Student: The target is a glycosyltransferase subfamily 4-like N-terminal domain-containing protein from Chromatiales: MRKTDLAIGHINLAKSFDRTSESFVSLVEGLQEKGVAQHVLVRNATLAKKLDAMDDIAVGPVVRSAVMAYCLMPQLDIVHIHDMAAGQAGLLLALTRSIPFVLTHRGDFEGGTGALAQAIYRRASRIICCDDSEVSILRHLEPTLRIEIIPDIERSGAADAHLRVYQNSQRMPTAGSSGIQ

The starting binder is a nanobody: QVQLVESGGGSVQAGGSLRLSCAASGQTNSSSMLGWFRQAPGKEREGVAALFRFIGLIYYADSVKGRFTVSLDNAKNTVYLQMNSLKPEDTALYYCAAVNPGPGGSPGRLNKIYWGQGTQVTVSA

Modelled complex:
């Protein structure tokens, strides 16, 4: 019995099953192989079926909106937001339930680039990019962002890199008791 | 306990308007969200518009922005959805929902979600 298991939520509101969906599945598989507890909410029904076939992954009902994902996400250590359409769910979870989130940036600012987008990026504990091509644009949006680069690499290495990001995002139950003799 | 009763649904031609009402009763002071969701036949329930009372945010789905307006009458505990410029793709069963946060610090604990029974909106071409 391991007493240090991390519990992760994923929200992925991509409409189509494409190569980013395959990368997402590979990440979930890699984290599962490392014993990470995962609760997944996705929009694409094909993606949901693929994930539901995997052992030990809690796949929720298909969701089409950030607000429905917010309603259905259980209390977890951290939530990973996989697209900007899901960004409002991350913001709402952080503001109303104190669940930190990390956000993967894929280049397009779906859902706008105004004050809401700035609030979402500012509140994310970390922003994950696959390379440095968008870093300068992101810093213009919000100069204080904590940006992590995780290249598209083999499954186990990608999972390890994500685990380090999740752990560094300051939502571990033991973090608040430092400084006791 | 929150009880929600929707009204105002009906049939209308494309381009028309409808106003939905949702009377909320019970322990509504604890509800962090009051809002509207919809479900078309064979599709998943989706969020349409929602008020997040304690943080002052209003959510609209991209498909309804500029056409729909959600509002709250605190005196009547009633949430409204004004739907203008209706399109056939707006045809759905519309639900009022309230969300009360679950207890803090309990991993795996879900929000408590209260649903009305729904009111049908049908938009013909």
């Amino acid at each position: 019995m391991r007493k240090t298991d991390l519990a992760i939520g994923h929200i992925n509101l991509a409409k189509s099953f494409d190569r980013t969906s395959e990368s997402f599945v590979s990440l979930v598989e890699g984290l599962q192989e490392k014993g990470v507890a995962q609760h997944v909410l996705v929009r694409n029904a094909t993606l949901a079926k693929k994930l539901d076939a995997m052992d030990d992954i809690a796949v929720g009902p298909v969701v089409r909106s950030a607000v429905m994902a917010y309603c259905l996400m259980p209390q977890l250590d951290i939530v990973h937001i996989h697209d900007m359409a899901a960004g409002q769910a991350g913001l709402l979870l952080a503001l109303t339930r104190s669940i930190p989130f990390v956000l993967t940036h894929r280049g397009d600012f779906e859902g706008g680039t105004g004050a809401l987008a700035q609030a979402i990026y500012r509140r994310a504990s970390r922003i994950i990019c696959c390379d440095d091509s968008e870093v300068s644009i992101l810093r213009h949006l919000e100069p204080t962002l904590r940006i992590e680069i995780i290249p598209d690499i083999e499954r186990s290495g990608a999972a390890d890199a994500h685990l380090r990001v999740y752990q560094n995002s300051q939502r571990m139950p033991t973090a608040g008791s430092s400084g006791i003799q | 306990q929150v009880q929600l009763v929707e009204s105002g649904g009906g049939s209308v031609q494309a381009g028309g308007s409808l106003r939905l009402s949702c009377a909320a009763s019970g322990q509504t002071n604890s509800s962090s969200m009051l809002g509207w969701f919809r479900q078309a036949p064979g599709k998943e329930r989706e969020g349409v518009a929602a008020l997040f009372r304690f943080i002052g945010l209003i959510y609209y789905a991209d498909s309804v922005k500029g056409r729909f307006t959600v509002s709250l009458d605190n005196a009547k505990n009633t949430v409204y959805l004004q739907m203008n410029s209706l399109k056939p793709e707006d045809t759905a069963l519309y639900y009022c929902a309230a969300v009360n946060p679950g207890p803090g610090g309990s991993p795996g604990r879900l929000n408590k979600i209260y649903w009305g029974q729904g009111t049908q909106v049908t938009v013909s071409a």

Where do they meet?

Tutor: On a largely hydrophobic helical surface including the target's V67, M68, Y70, C71 and L92, beside a loop carrying P74 and Q75. Numbering is sequential along each chain. Every structure here, and every gain or loss in binding, is computed rather than measured.

Student: The binder's L110, in CDR3, rests against the target's P74. Is predicted binding preserved, improved or reduced after L to P at position 110?

Tutor: Improved, so this variant becomes the baseline. Proline makes no steady contact, but the binder's L57 reaches the target's L92, and its N111 trades a backbone hydrogen bond with the target's Y70 for one with M73. Proline may restrain the loop helpfully.

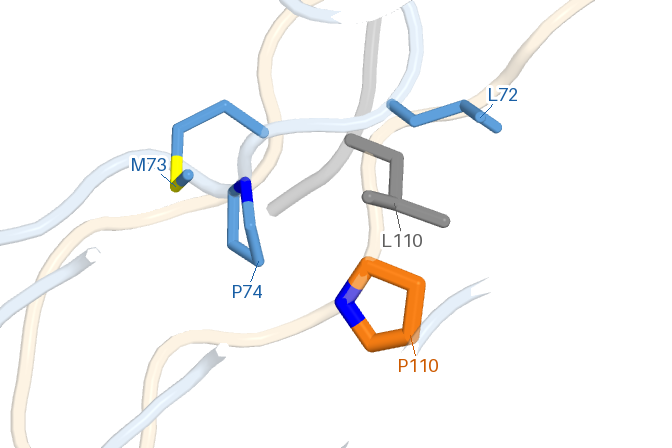
L to P at position 110 beside the target's M73 and P74, with the old side chain gray, the new orange and target residues blue. In every panel, a dashed line is a polar contact in that particular model; some don't hold up in repeat predictions, and the text doesn't count them.

Student: Nearby G108 only grazes the target's P74 to L76. With G to R at position 108, which way would predicted binding move?

Tutor: Sharply downward. Arginine hydrogen-bonds to the target's D5 backbone, but the binder's N111 loses its bond to C71. This loop may accommodate the bulk poorly.

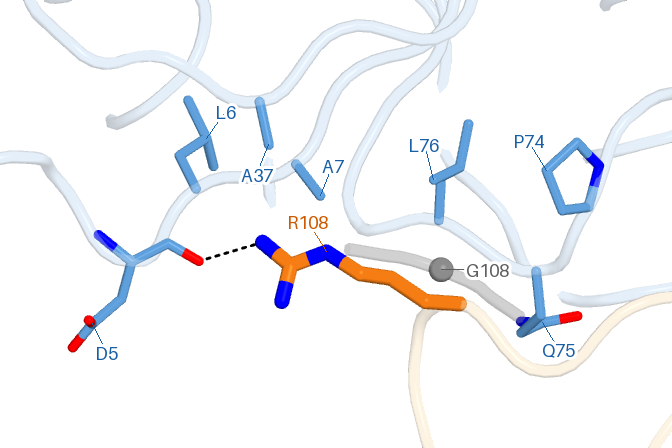
G to R at position 108, with the target's D5 and P74 to L76.

Student: I113, also in CDR3, leans on the target's C71. Would predicted binding suffer with I to L at position 113?

Tutor: Yes, it would. Leucine still touches C71, so the contacts don't explain the drop.

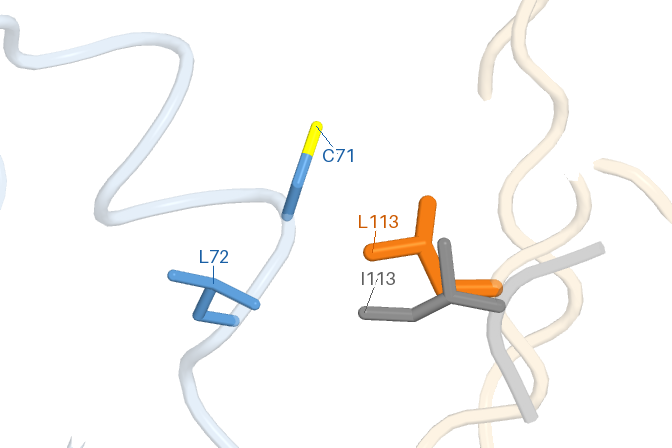
I to L at position 113, with the target's C71 and L72.

Student: What is predicted for G to R at position 108 and I to L at position 113 together, at those same spots?

Tutor: Reduced binding, though less so than with arginine alone. Leucine keeps C71, arginine finds no steady partner, and the binder's N111 loses its bonds to the target's C71 and M73, a possible cause.

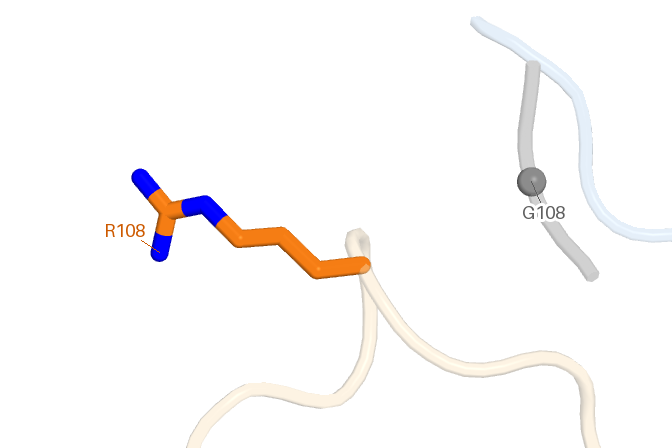
G to R at position 108, with the old binder laid onto the new pose.

Student: R109 just brushes the target's P74 and Q75. Where would R to G at position 109 take binding?

Tutor: Downward, most likely. Glycine brushes the same residues, but the binder's L57 leaves the target's L92, and its N111 releases M73. Added flexibility may shift the fit.

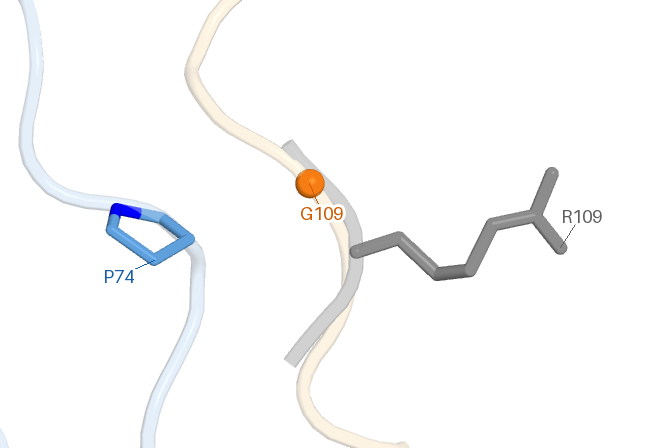
R to G at position 109, with the target's P74.

Student: In CDR2, Y59 lies against the target's V67. Would Y to I at position 59 hurt?

Tutor: Yes, binding is predicted to suffer. Isoleucine touches V67 and L92, but the binder's L57 loses L92 and its M33 loses the target's C71. The broad ring may seat the binder better.

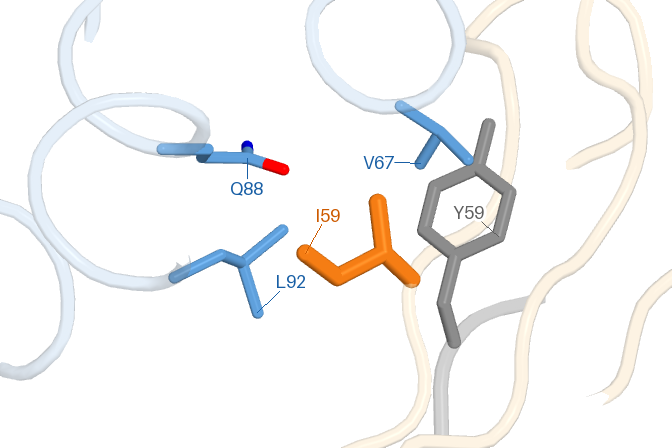
Y to I at position 59, with the target's V67, Q88 and L92.

Student: Also in CDR2, F52 covers the target's Y70, L92 and T96, while L57 meets L92. How does binding fare after F to L at position 52 and L to F at position 57?

Tutor: It is predicted to fall steeply, with no reliable binding arrangement. Losing the ring at 52 could leave a hydrophobic gap, but neither mutation is isolated.

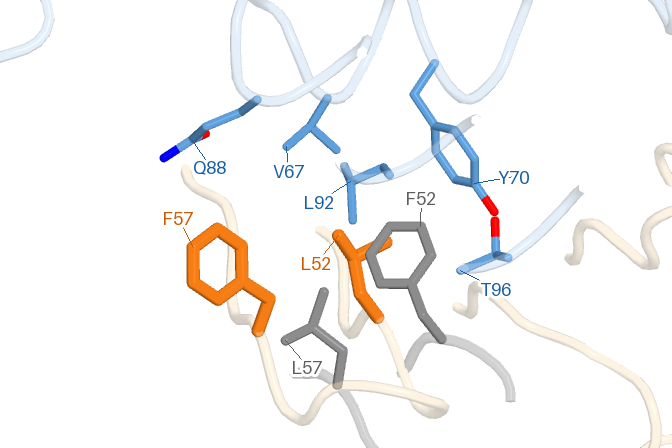
F to L at position 52 and L to F at position 57, with the target's Y70, L92 and T96.

Student: Suppose the baseline acquires G to R at position 108 and R to E at position 109, both at the fringe of the target's P74 and Q75. Which direction?

Tutor: Far downward in the prediction, and the pose becomes uncertain. Added bulk and reversed charge arrive together, so their effects can't be separated.

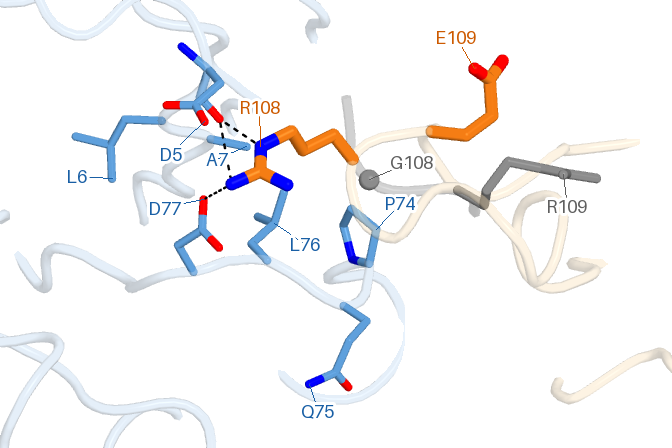
G to R at position 108 and R to E at position 109, with the target's P74 to D77.

Student: CDR3's N111 hydrogen-bonds to the target's R97 and the backbone of C71 and M73. Would binding suffer with N to F at position 111?

Tutor: Yes, badly, by prediction. Phenylalanine lies against R97, but its ring cannot replace those bonds, probably leaving backbone groups unsatisfied. The binder's M33 and L57 also lose their contacts.

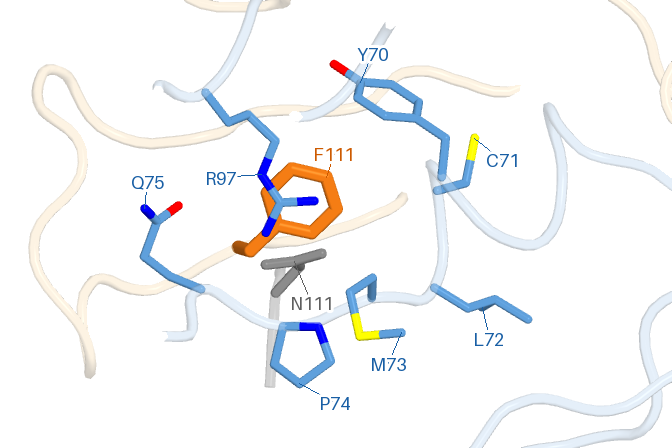
N to F at position 111, with the target's Y70 to Q75 and R97.

Student: M33, in CDR1, touches the target's C71, and CDR3's P103 skims Q75. Is binding preserved, improved or reduced after M to K at position 33 and P to Y at position 103?

Tutor: Predicted binding is greatly reduced, with no dependable pose. Lysine could bury a charge, or losing proline could reshape the loop.

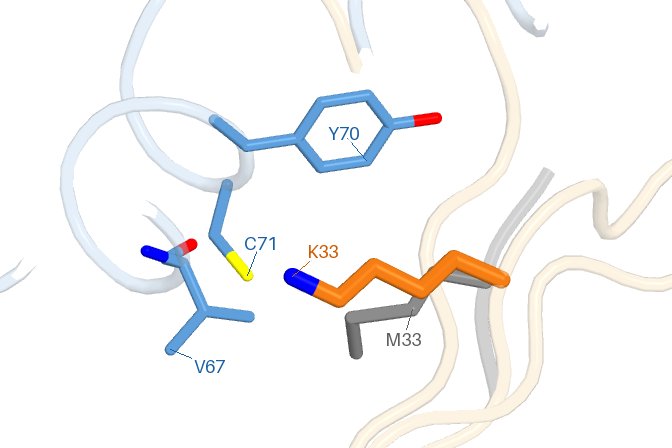
M to K at position 33, laid onto the earlier pose, with the target's V67, Y70 and C71.

Student: L57 still meets the target's L92, and R109 brushes P74 and Q75. Which way would binding move with L to F at position 57 and R to G at position 109?

Tutor: Upward, most likely, and both mutations join the baseline. Phenylalanine keeps L92, and glycine's backbone hydrogen-bonds to the target's R97, although the binder's N111 gives up its bonds to C71 and M73. Glycine alone was unfavorable, so the larger ring may be helping, alone or in concert with it.

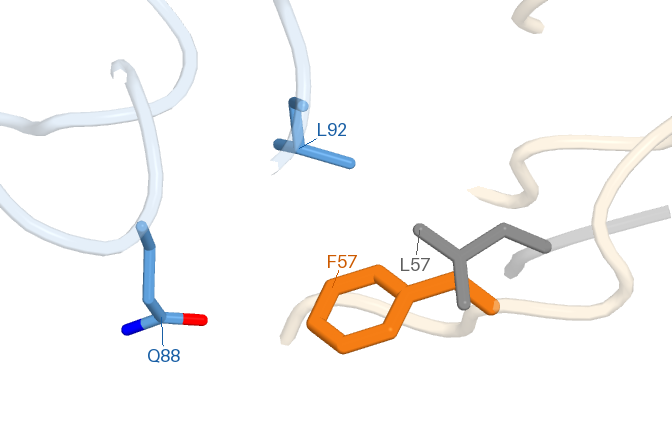
L to F at position 57, with the target's Q88 and L92.

Student: Y59 now spans the target's V67 and Q88. Would Y to V at position 59 weaken binding?

Tutor: Yes, a large loss is predicted. Valine keeps V67 but misses Q88, and the binder's F52 slips off V67. As with isoleucine, a short branched side chain seems a poor substitute for the ring.

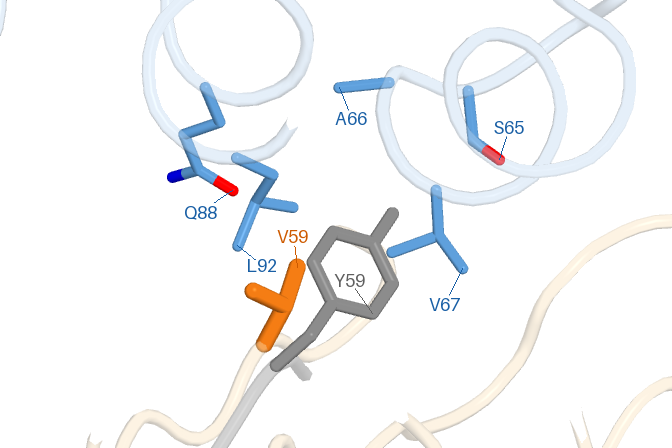
Y to V at position 59, with the target's V67, Q88 and L92.

Student: CDR2's I55 nestles against the target's L95 and T96, and I113 against C71. What follows I to T at position 55 and I to F at position 113?

Tutor: Greatly reduced predicted binding, without a trustworthy pose. Threonine may be too polar for its patch, or phenylalanine too bulky beside C71.

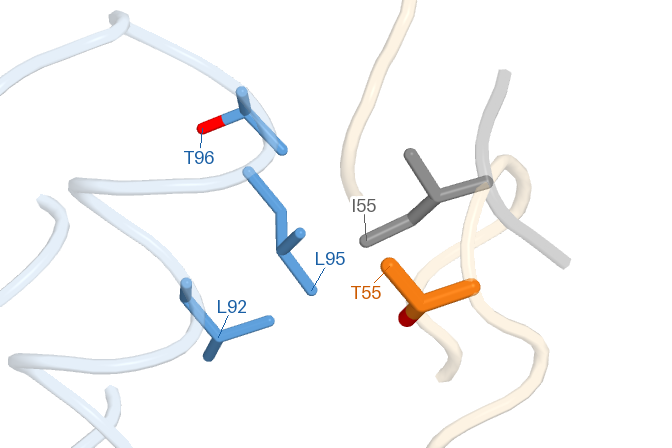
I to T at position 55, with the target's L92, L95 and T96.

Student: F52 contacts the target's V67, Y70 and L92, while N111 bonds to Y70's backbone and touches R97. Where would F to W at position 52 and N to Y at position 111 send binding?

Tutor: Steeply downward, most likely, with no convincing arrangement. Either larger side chain might crowd the interface, and tyrosine echoes the unfavorable phenylalanine at 111.

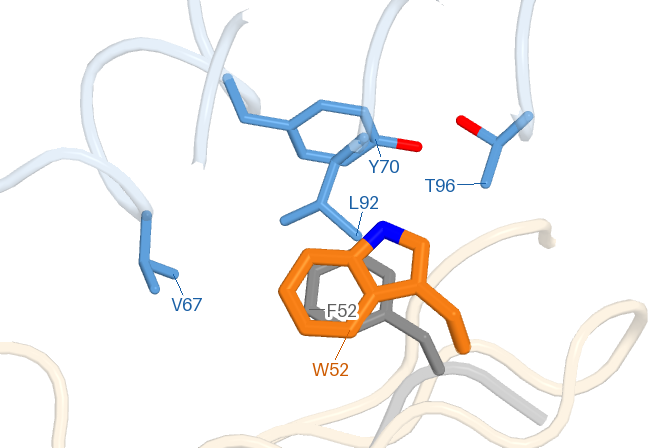
F to W at position 52, with the target's V67, Y70, L92 and T96.

Student: CDR2's A50 grazes the target's V67, and CDR3's P107 has no steady contact. Would binding suffer with A to Y at position 50 and P to D at position 107?

Tutor: Yes, severely in the prediction, and the placement is unreliable. Tyrosine may not fit by V67, though aspartate could also disturb the loop.

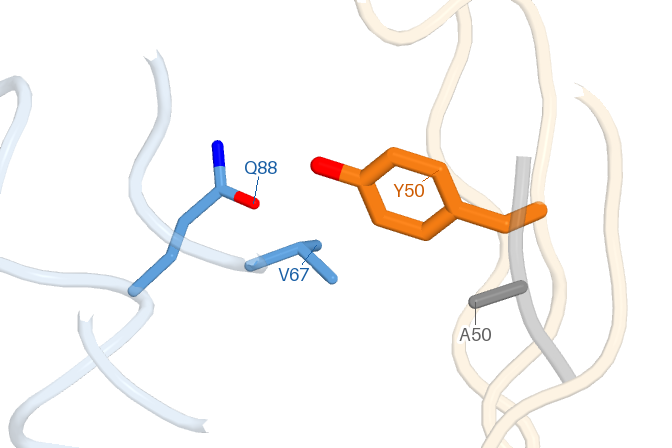
A to Y at position 50, with the target's V67 and Q88.

Student: CDR3's V99 hardly reaches the target's C71, and G108's backbone now bonds to Q75. Is binding preserved, improved or reduced after V to I at position 99 and G to R at position 108?

Tutor: Predicted binding is improved, and both enter the baseline. Isoleucine packs against the target's Y70 and C71. Arginine hydrogen-bonds to the backbone of D77, S98 and Q170, lies against the target's own I99, and bonds to R97 through its backbone. It was unfavorable before, so glycine at 109 may help it settle differently, but neither new mutation earns sole credit.

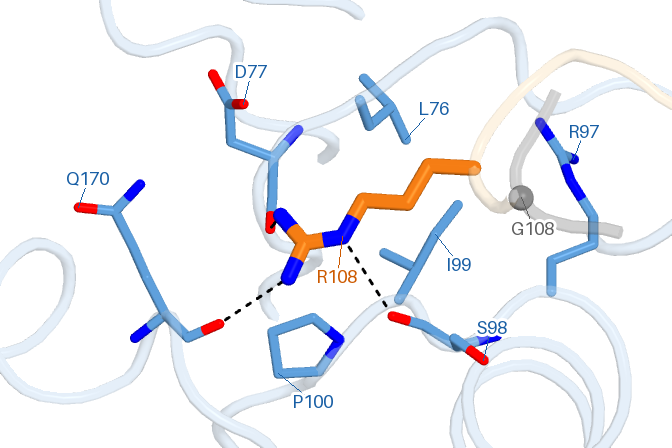
G to R at position 108, with the target's D77, R97, S98, I99 and Q170.

Student: R108 holds that network, while P107 skims the target's R97. Which way would binding go with P to R at position 107 and R to N at position 108?

Tutor: Downward, most likely. Asparagine has no steady contact, the relocated arginine only brushes the target's Q75, and the binder's G109 and N111 lose hydrogen bonds. Arginine's reach probably matters more than the loop's overall charge.

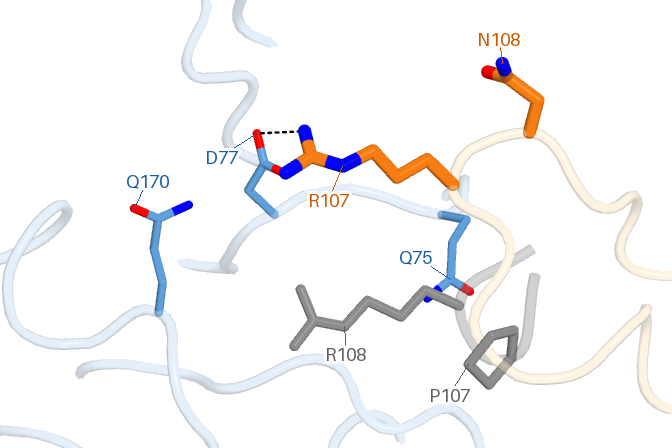
P to R at position 107 and R to N at position 108, with the old binder laid onto the new pose and the target's Q75, D77 and Q170.

Student: N111 bonds to the target's Y70 backbone, and I113 touches C71. Would binding suffer with N to T at position 111 and I to Q at position 113?

Tutor: Yes, a loss is predicted. Glutamine keeps C71 and adds a bond to its backbone, but threonine touches R97 instead of bonding to Y70, and the binder's R108 loses its hold on the target's R97 and I99. The new bond apparently cannot compensate.

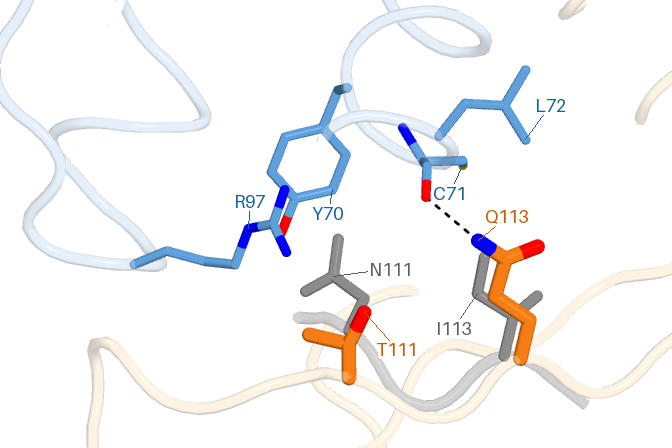
N to T at position 111 and I to Q at position 113, with the target's Y70, C71 and R97.

Student: Which design comes out best?

Tutor: The one carrying F57, I99, R108, G109 and P110. It is predicted to bind far better than the start, with a confidently modelled interface: QVQLVESGGGSVQAGGSLRLSCAASGQTNSSSMLGWFRQAPGKEREGVAALFRFIGFIYYADSVKGRFTVSLDNAKNTVYLQMNSLKPEDTALYYCAAINPGPGGSPRGPNKIYWGQGTQVTVSA

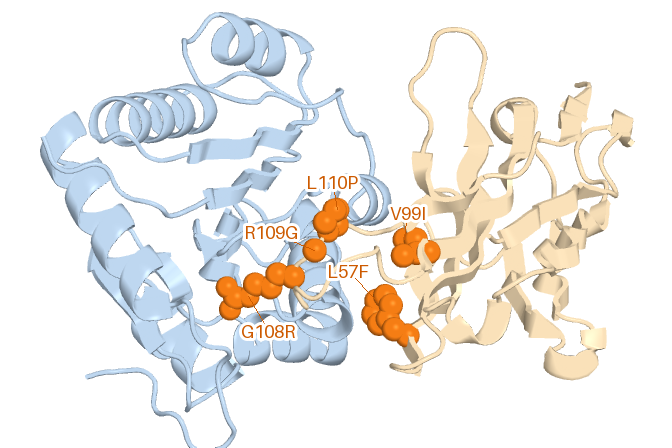
The final complex, with the target pale blue, the binder pale orange and side chains that differ from the start as orange spheres.

Student: So what does this target want from a binder?

Tutor: The predictions favor hydrophobic cover for its helices: aromatic F52, F57 and Y59 over the target's V67, Y70, Q88 and L92, isoleucines at 99 and 113 against C71, and I55 against L95. The binder's framework F37, E44 and R45 cover the target's V62 to M68 stretch, though they are never varied.

Along the polar edge, they favor hydrogen bonds to the target's backbone, from a compact asparagine at 111 and a long arginine at 108. That arginine is favored only alongside the other retained mutations, including G109 and P110.

They disfavor short branched residues at 59, leucine at 113 and aromatics at 111. Changing F52, enlarging A50, or making M33 or I55 polar also looks risky, although that evidence comes only from paired mutations.